# Changes to a minibinder against a Variovorax integrase

The target is an integrase from an unclassified Variovorax, possibly a single domain of it: MDTLQARGNAPQAHDSVAVWFEPLLSERLSQAGFGTLKQLVRRINDAGMTWWYPVRGIGVRRAERVVQWLHEQQESTGMEVNLQSPRAQGRRHAP

The starting binder has 63 residues: SYESYKELKRIAKAKGSMSKEEFVKKVKAFMKKNGIKSIDELLDEYGDDGIDYQLKDNKKALN

Co-folded model of the target and the binder:
């Protein structure tokens, strides 16, 4: 749906994190080695709840929001993201 | 980062061992060090249930 609206593109796996995240956050993610959405998703899926520990300047709640946003972009990026929080995991689609 | 989260958690756990003025000063110093401009931003970025609980009574003083 939104892929037709946002500057003509939906989030894609190879996109730089700088395209989609606030400048400071994207810089910190890149410095930690997660410069693309694909790299970020791989880190999250590999490390689980500790994925954000090396990322300077973010805490537990911002980390949760990043995972949730990536989960919401799964259709456009083609990447499945493991949810880290029971509340985030409990999100349901209406049939 | 985990190191910053641990520092905030340590400050929150020590709340009962210092004065209210000391506690507020330490939290504000943490916020300045990490580029955080308000208590709402602090809790939004770094909070957990324990941290939220320890800071709830000081929200006015921290904003």
């Amino acid at each position: 749906m939104d892929t037709l609206q946002a500057r003509g593109n939906a989030p894609q796996a190879h996109d730089s994190v700088a395209v989609w995240f606030e400048p400071l956050l994207s810089e910190r993610l890149s410095q930690a080695g997660f410069g693309t959405l694909k790299q970020l998703v791989r880190r999250i899926n590999d490390a689980g709840m500790t994925w954000w520990y090396p990322v300077r300047g973010i805490g537990v709640r911002r980390a949760e929001r990043v995972v949730q946003w990536l989960h919401e972009q799964q259709e456009s990026t083609g990447m499945e993201v493991n949810l880290q929080s029971p509340r985030a995991q409990g999100r349901r689609h209406a049939p | 980062s985990y190191e910053s989260y641990k520092e905030l958690k340590r400050i929150a756990k020590a709340k009962g061992s210092m004065s209210k003025e000391e506690f507020v000063k330490k939290v504000k110093a943490f916020m300045k060090k990490n580029g955080i401009k308000s208590i709402d931003e602090l809790l939004d970025e770094y909070g957990d249930d324990g941290i939220d609980y320890q800071l709830k009574d000081n929200k006015k003083a921290l904003n």

The site centres on target residues W52 to R65. Two helical aromatics, W52 and Y53, lead into a loop from P54 to G59, followed by a helix bearing V60, R61, R62 and R65.

At the start, binder S1 makes backbone hydrogen bonds with target V55 and I58, while binder Y2 and Y5 rest on the two aromatics. Binder residues 43 to 46, in helix 3, meet the target where its loop turns into the arginine-rich helix.

Every structure here is computed, and every effect comes from comparing predictions rather than from measurement. Each design is made from the incumbent, the best design so far.

## 1. G47D

For this binder, G47D is predicted to hinder binding. Binder G47, in the loop after helix 3, only grazes target V60 and R61. An acid near an arginine looks attractive, but the variant has no reliable pose, so its contacts are unknown.

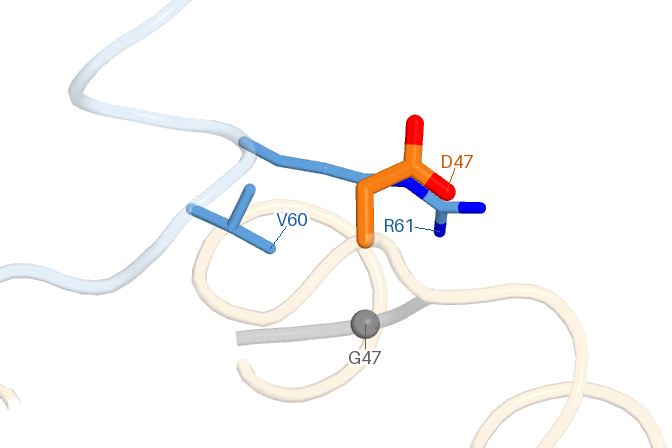
G47D beside target V60 and R61, overlaid on the earlier pose, with the old side chain gray, the new one orange and target residues blue. The close-ups each come from a single predicted structure, whose polar contacts are dashed; a bond that most other predictions lack is treated as absent in the text.

## 2. G47A

The G47A variant is expected to leave this binder less able to bind the target. Even a methyl group in this loop makes the placement uncertain. Since aspartate also loses, the turn may need glycine's small size or backbone freedom.

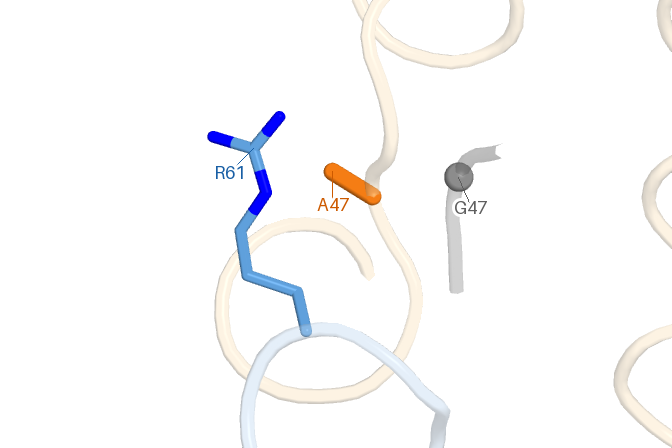
G47A beside target R61.

## 3. D52E

The D52E variant's affinity is estimated to be lower than the incumbent's. Binder D52, in helix 4, forms a salt bridge with target R61. Glutamate keeps the charge but yields no dependable pose, suggesting that the acid's reach matters.

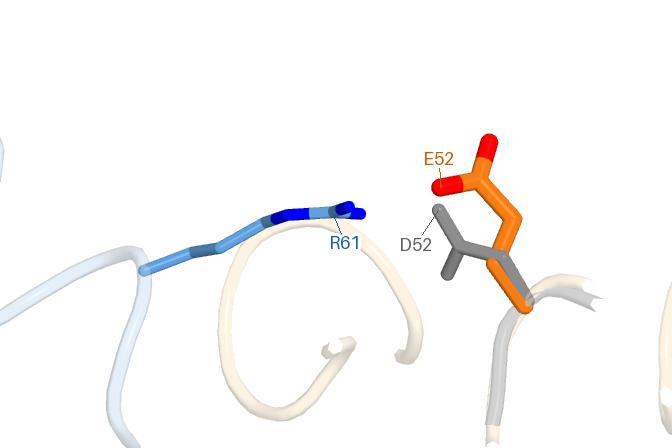
D52E and target R61, overlaid on the earlier pose.

## 4. Y46E

Y46E is predicted to hinder binding severely. Binder Y46, in helix 3, lies against target I58 and G59, whereas the variant cannot be placed with confidence. A flat ring probably covers this loop better than a flexible, charged chain.

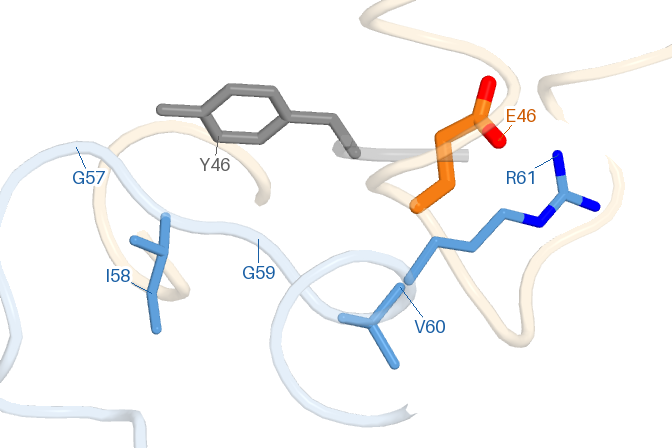
Y46E and target G57 to R61, overlaid on the earlier pose.

## 5. Y2F

Y2F is expected to leave the binder less able to bind. Binder Y2, in helix 1, rests on target Y53, and their backbones share a hydrogen bond. Phenylalanine lacks only the hydroxyl, yet its pose is uncertain, hinting that a polar group on the ring is useful.

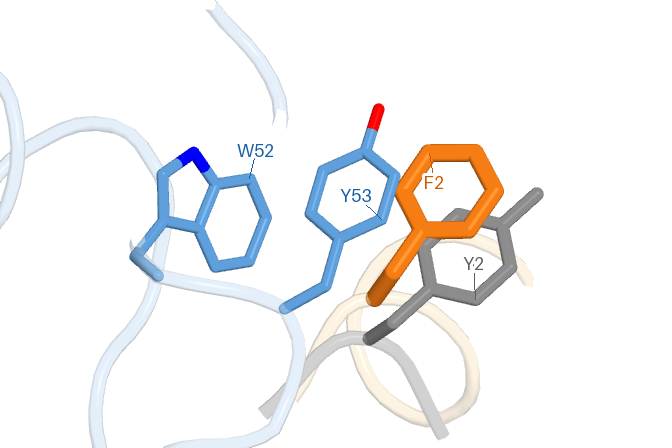
Y2F beside target W52 and Y53.

## 6. Y2L

The Y2L variant's affinity is estimated to be far below the incumbent's. Leucine replaces the ring that meets target Y53, and no trustworthy pose emerges. Hydrophobicity alone seems insufficient here.

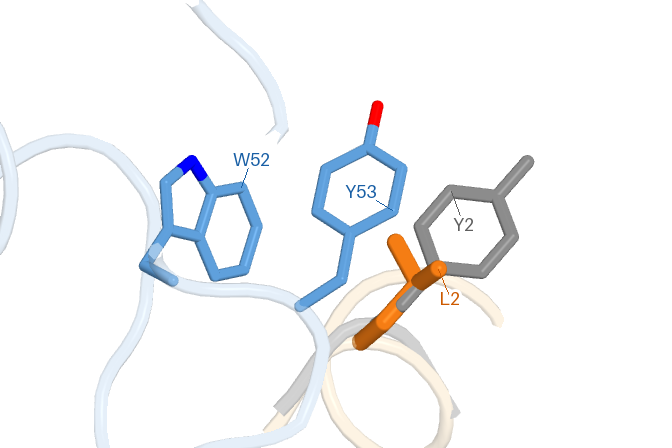
Y2L with target W52 and Y53, overlaid on the earlier pose.

## 7. Y2I

For this binder, Y2I is computed to hinder binding. The placement is again unresolved, and a branched aliphatic chain may be a poor substitute for a ring against target Y53. The starting design remains the incumbent.

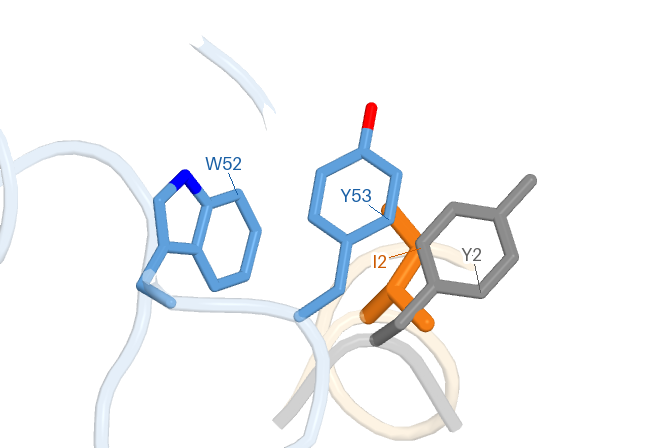
Y2I near target W52 and Y53.

## 8. E45S

E45S is predicted to leave the binder far better able to bind. Binder E45, in helix 3, lies against target R62 and forms a salt bridge with it. Serine gives up both contacts, keeps the backbone hydrogen bonds with target V60, R61 and R62, and bonds through its hydroxyl to the backbone of target G59.

Elsewhere, the backbones of binder K33 and N34 gain hydrogen bonds to target R56 and R28, respectively, and binder Y46 now also covers target G57. The short side chain may let the binder seat more snugly. E45S is carried forward.

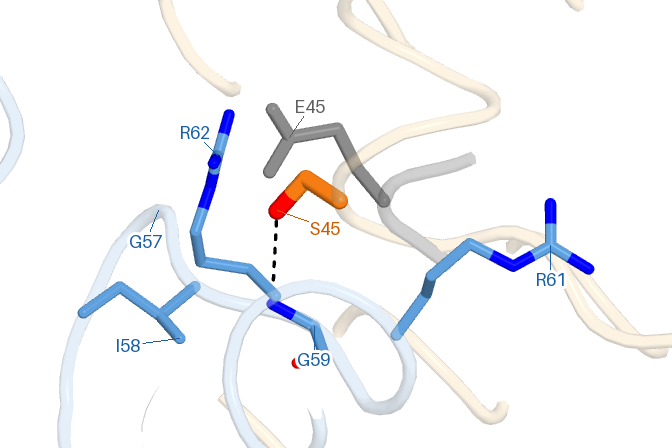
E45S among target G57, I58, G59, R61 and R62.

## 9. Y5Q

The Y5Q variant's affinity is estimated to be higher than the incumbent's. Binder Y5, in helix 1, by now touches both target W52 and V60. Glutamine keeps these contacts and adds a hydrogen bond to the backbone of target V60. That plausibly outweighs the loss of a backbone bond between binder D44 and target R62. Y5Q is kept.

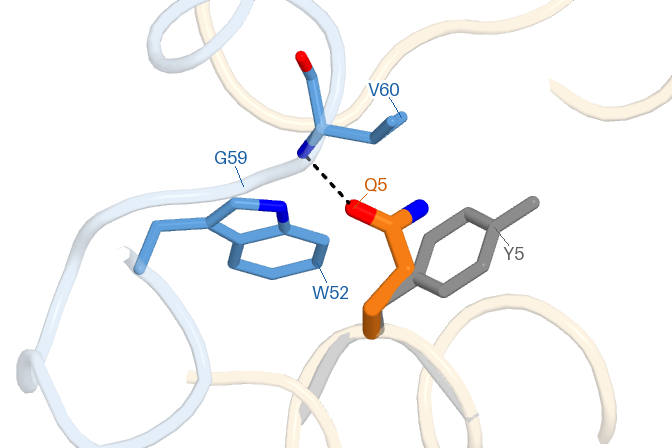
Y5Q with target W52, G59 and V60.

## 10. D44N

D44N is predicted to be roughly binding-neutral. Binder D44, in helix 3, forms a salt bridge with target R65, while asparagine only brushes target R61, R62 and R65. The bridge apparently adds little, as is common for charge pairs near water. The incumbent keeps D44.

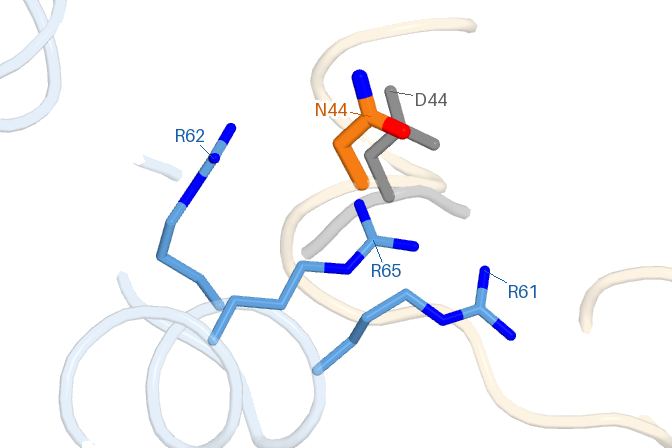
D44N near target R61, R62 and R65.

## 11. N34Q

N34Q is expected to leave the binder better able to bind. This helix 2 position hydrogen-bonds through its backbone to target R28 with either side chain, so the contacts do not explain the gain. N34Q joins the incumbent.

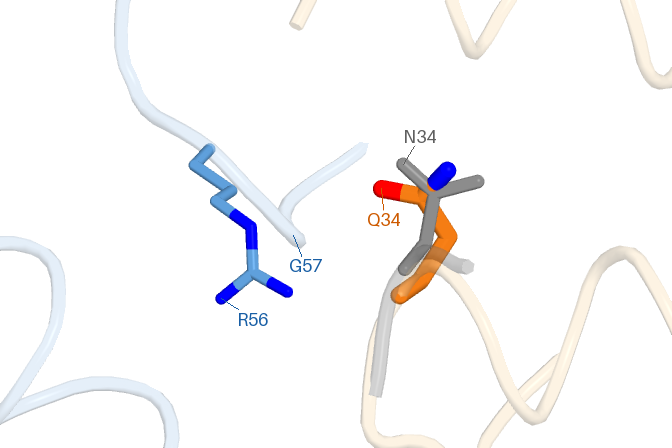
N34Q with target R56 and G57.

## 12. Y2P

Estimated affinity with Y2P is far lower than the incumbent's. Proline still touches target Y53 but loses the backbone hydrogen bond, probably because it has no amide hydrogen to donate. Binder S1 also loses its bond with target V55, and binder Q5 its packing against target W52. New hydrogen bonds from binder G35, Y46 and G47 to target R28, I58 and R61, respectively, do not compensate.

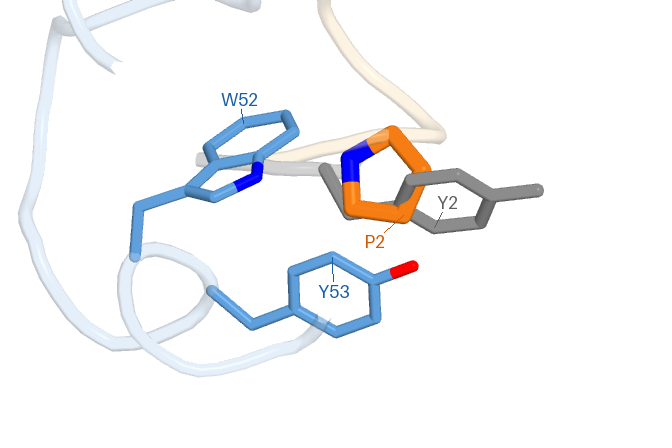
Y2P beside target W52 and Y53.

## 13. L43Y

For this binder, L43Y is modelled as greatly hindering binding. This helix 3 position keeps its backbone hydrogen bond to target R61, and binder D44 and S45 gain backbone bonds with target R62 and G59, respectively. The contacts leave the loss unexplained, though the larger ring may disturb the binder's own packing.

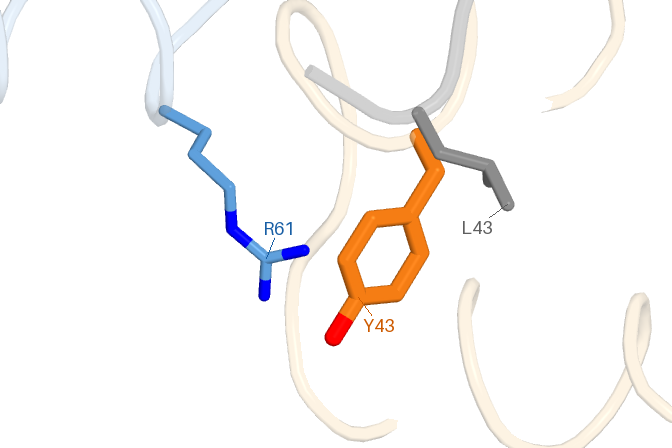
L43Y beside target R61.

## 14. S45E

The reversal S45E is expected to leave the binder far less able to bind. Glutamate recovers its packing and salt bridge with target R62, and binder residues 44, 45 and 47 gain hydrogen bonds through their backbones. Serine's side-chain bond to target G59 is gone, however. As in design 8, a small hydroxyl seems to suit this spot much better than a complementary charge.

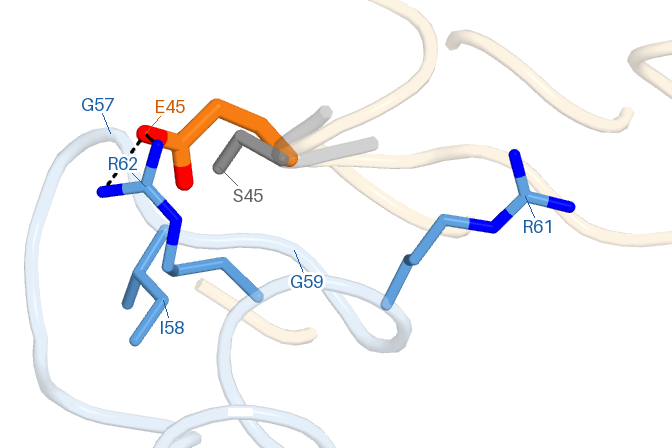
S45E among target G57, I58, G59, R61 and R62.

## 15. Y2W

The Y2W variant's affinity is estimated to be close to the incumbent's. Tryptophan preserves the packing and backbone bond with target Y53 and also reaches target W52, with no clear benefit. Like tyrosine, it is an aromatic with a polar group, which may be why it is tolerated. Binder Y2 stays.

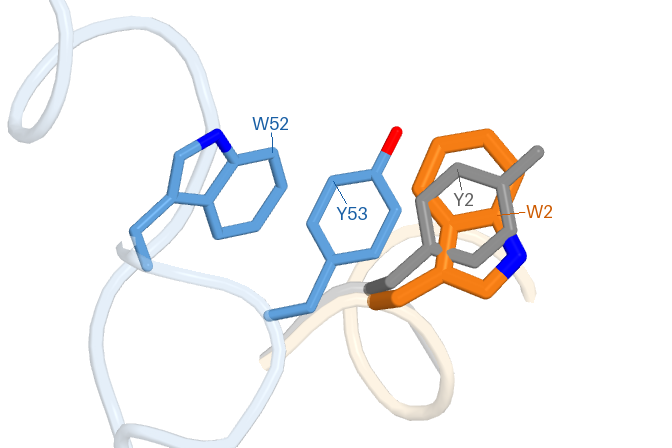
Y2W with target W52 and Y53.

## 16. Q5F

Q5F is predicted to hinder binding strongly. Phenylalanine still lies against target W52 and V60, but its side chain cannot hydrogen-bond to the latter's backbone. Bonds gained from binder D44 to target R62 and from binder Y46 to target I58 do not rescue it. Glutamine outranks both aromatics tried here, which points to its amide as the useful feature.

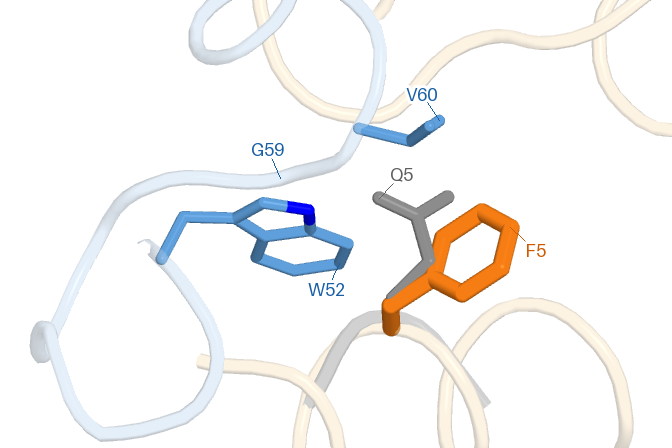
Q5F with target W52, G59 and V60.

## 17. S4P

S4P is expected to leave the binder much less able to bind. Binder S4 scarcely meets target I58, and proline only skims target W52, so direct contacts explain little. Proline may distort the start of helix 1, which positions binder S1, Y2 and Q5.

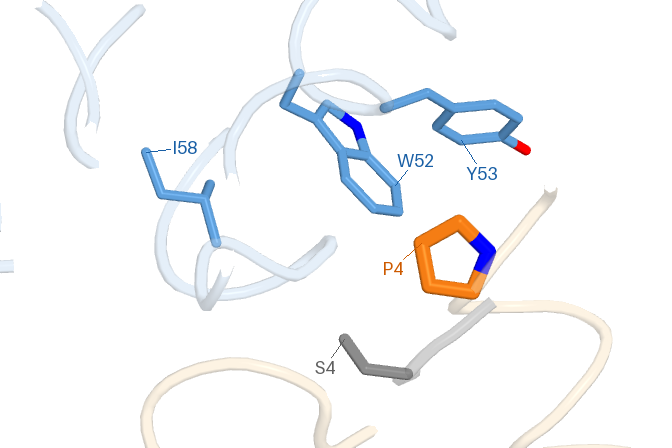
S4P near target W52, Y53 and I58.

## The final incumbent

The best design is design 11, which carries Y5Q+N34Q+E45S. Its interface is modelled with confidence, and it is predicted to bind far better than the start.

Its sequence is: SYESQKELKRIAKAKGSMSKEEFVKKVKAFMKKQGIKSIDELLDSYGDDGIDYQLKDNKKALN

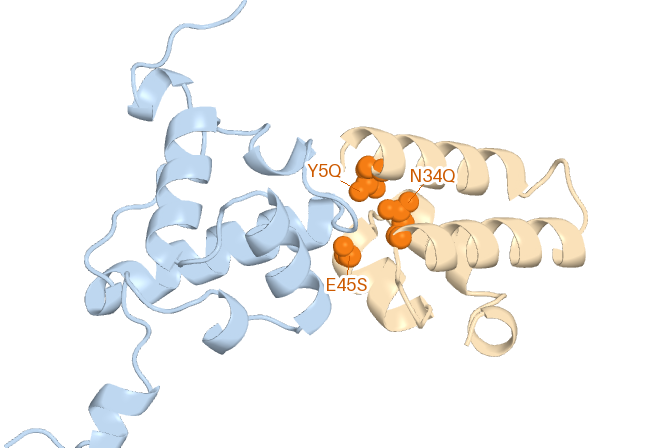
The final complex, with the target pale blue, the binder pale orange and the side chains of Y5Q+N34Q+E45S as orange spheres.

## What this target wants

The predictions favor a binder that hydrogen-bonds to the target backbone between Y53 and R62. Binder residues 1, 2 and 45 do this through their own backbones, while serine at 45 and glutamine at 5 add side-chain bonds to target G59 and V60.

For packing, they favor tyrosine or tryptophan at binder position 2, against target Y53, and tyrosine at binder position 46, across target G57 to G59. They also prefer the binder's Q34, L43 and G47 to the alternatives tried, for reasons the contacts do not settle.

Despite the target's arginines, acids are favored only selectively. The short aspartate at binder position 52 suits target R61, but the charge at binder position 44 appears dispensable. In the binder, the predictions argue against glutamate at 45, 46 or 52, a side chain at 47, tyrosine at 43, aromatics at 5, purely hydrophobic residues at 2, and proline at 2 or 4.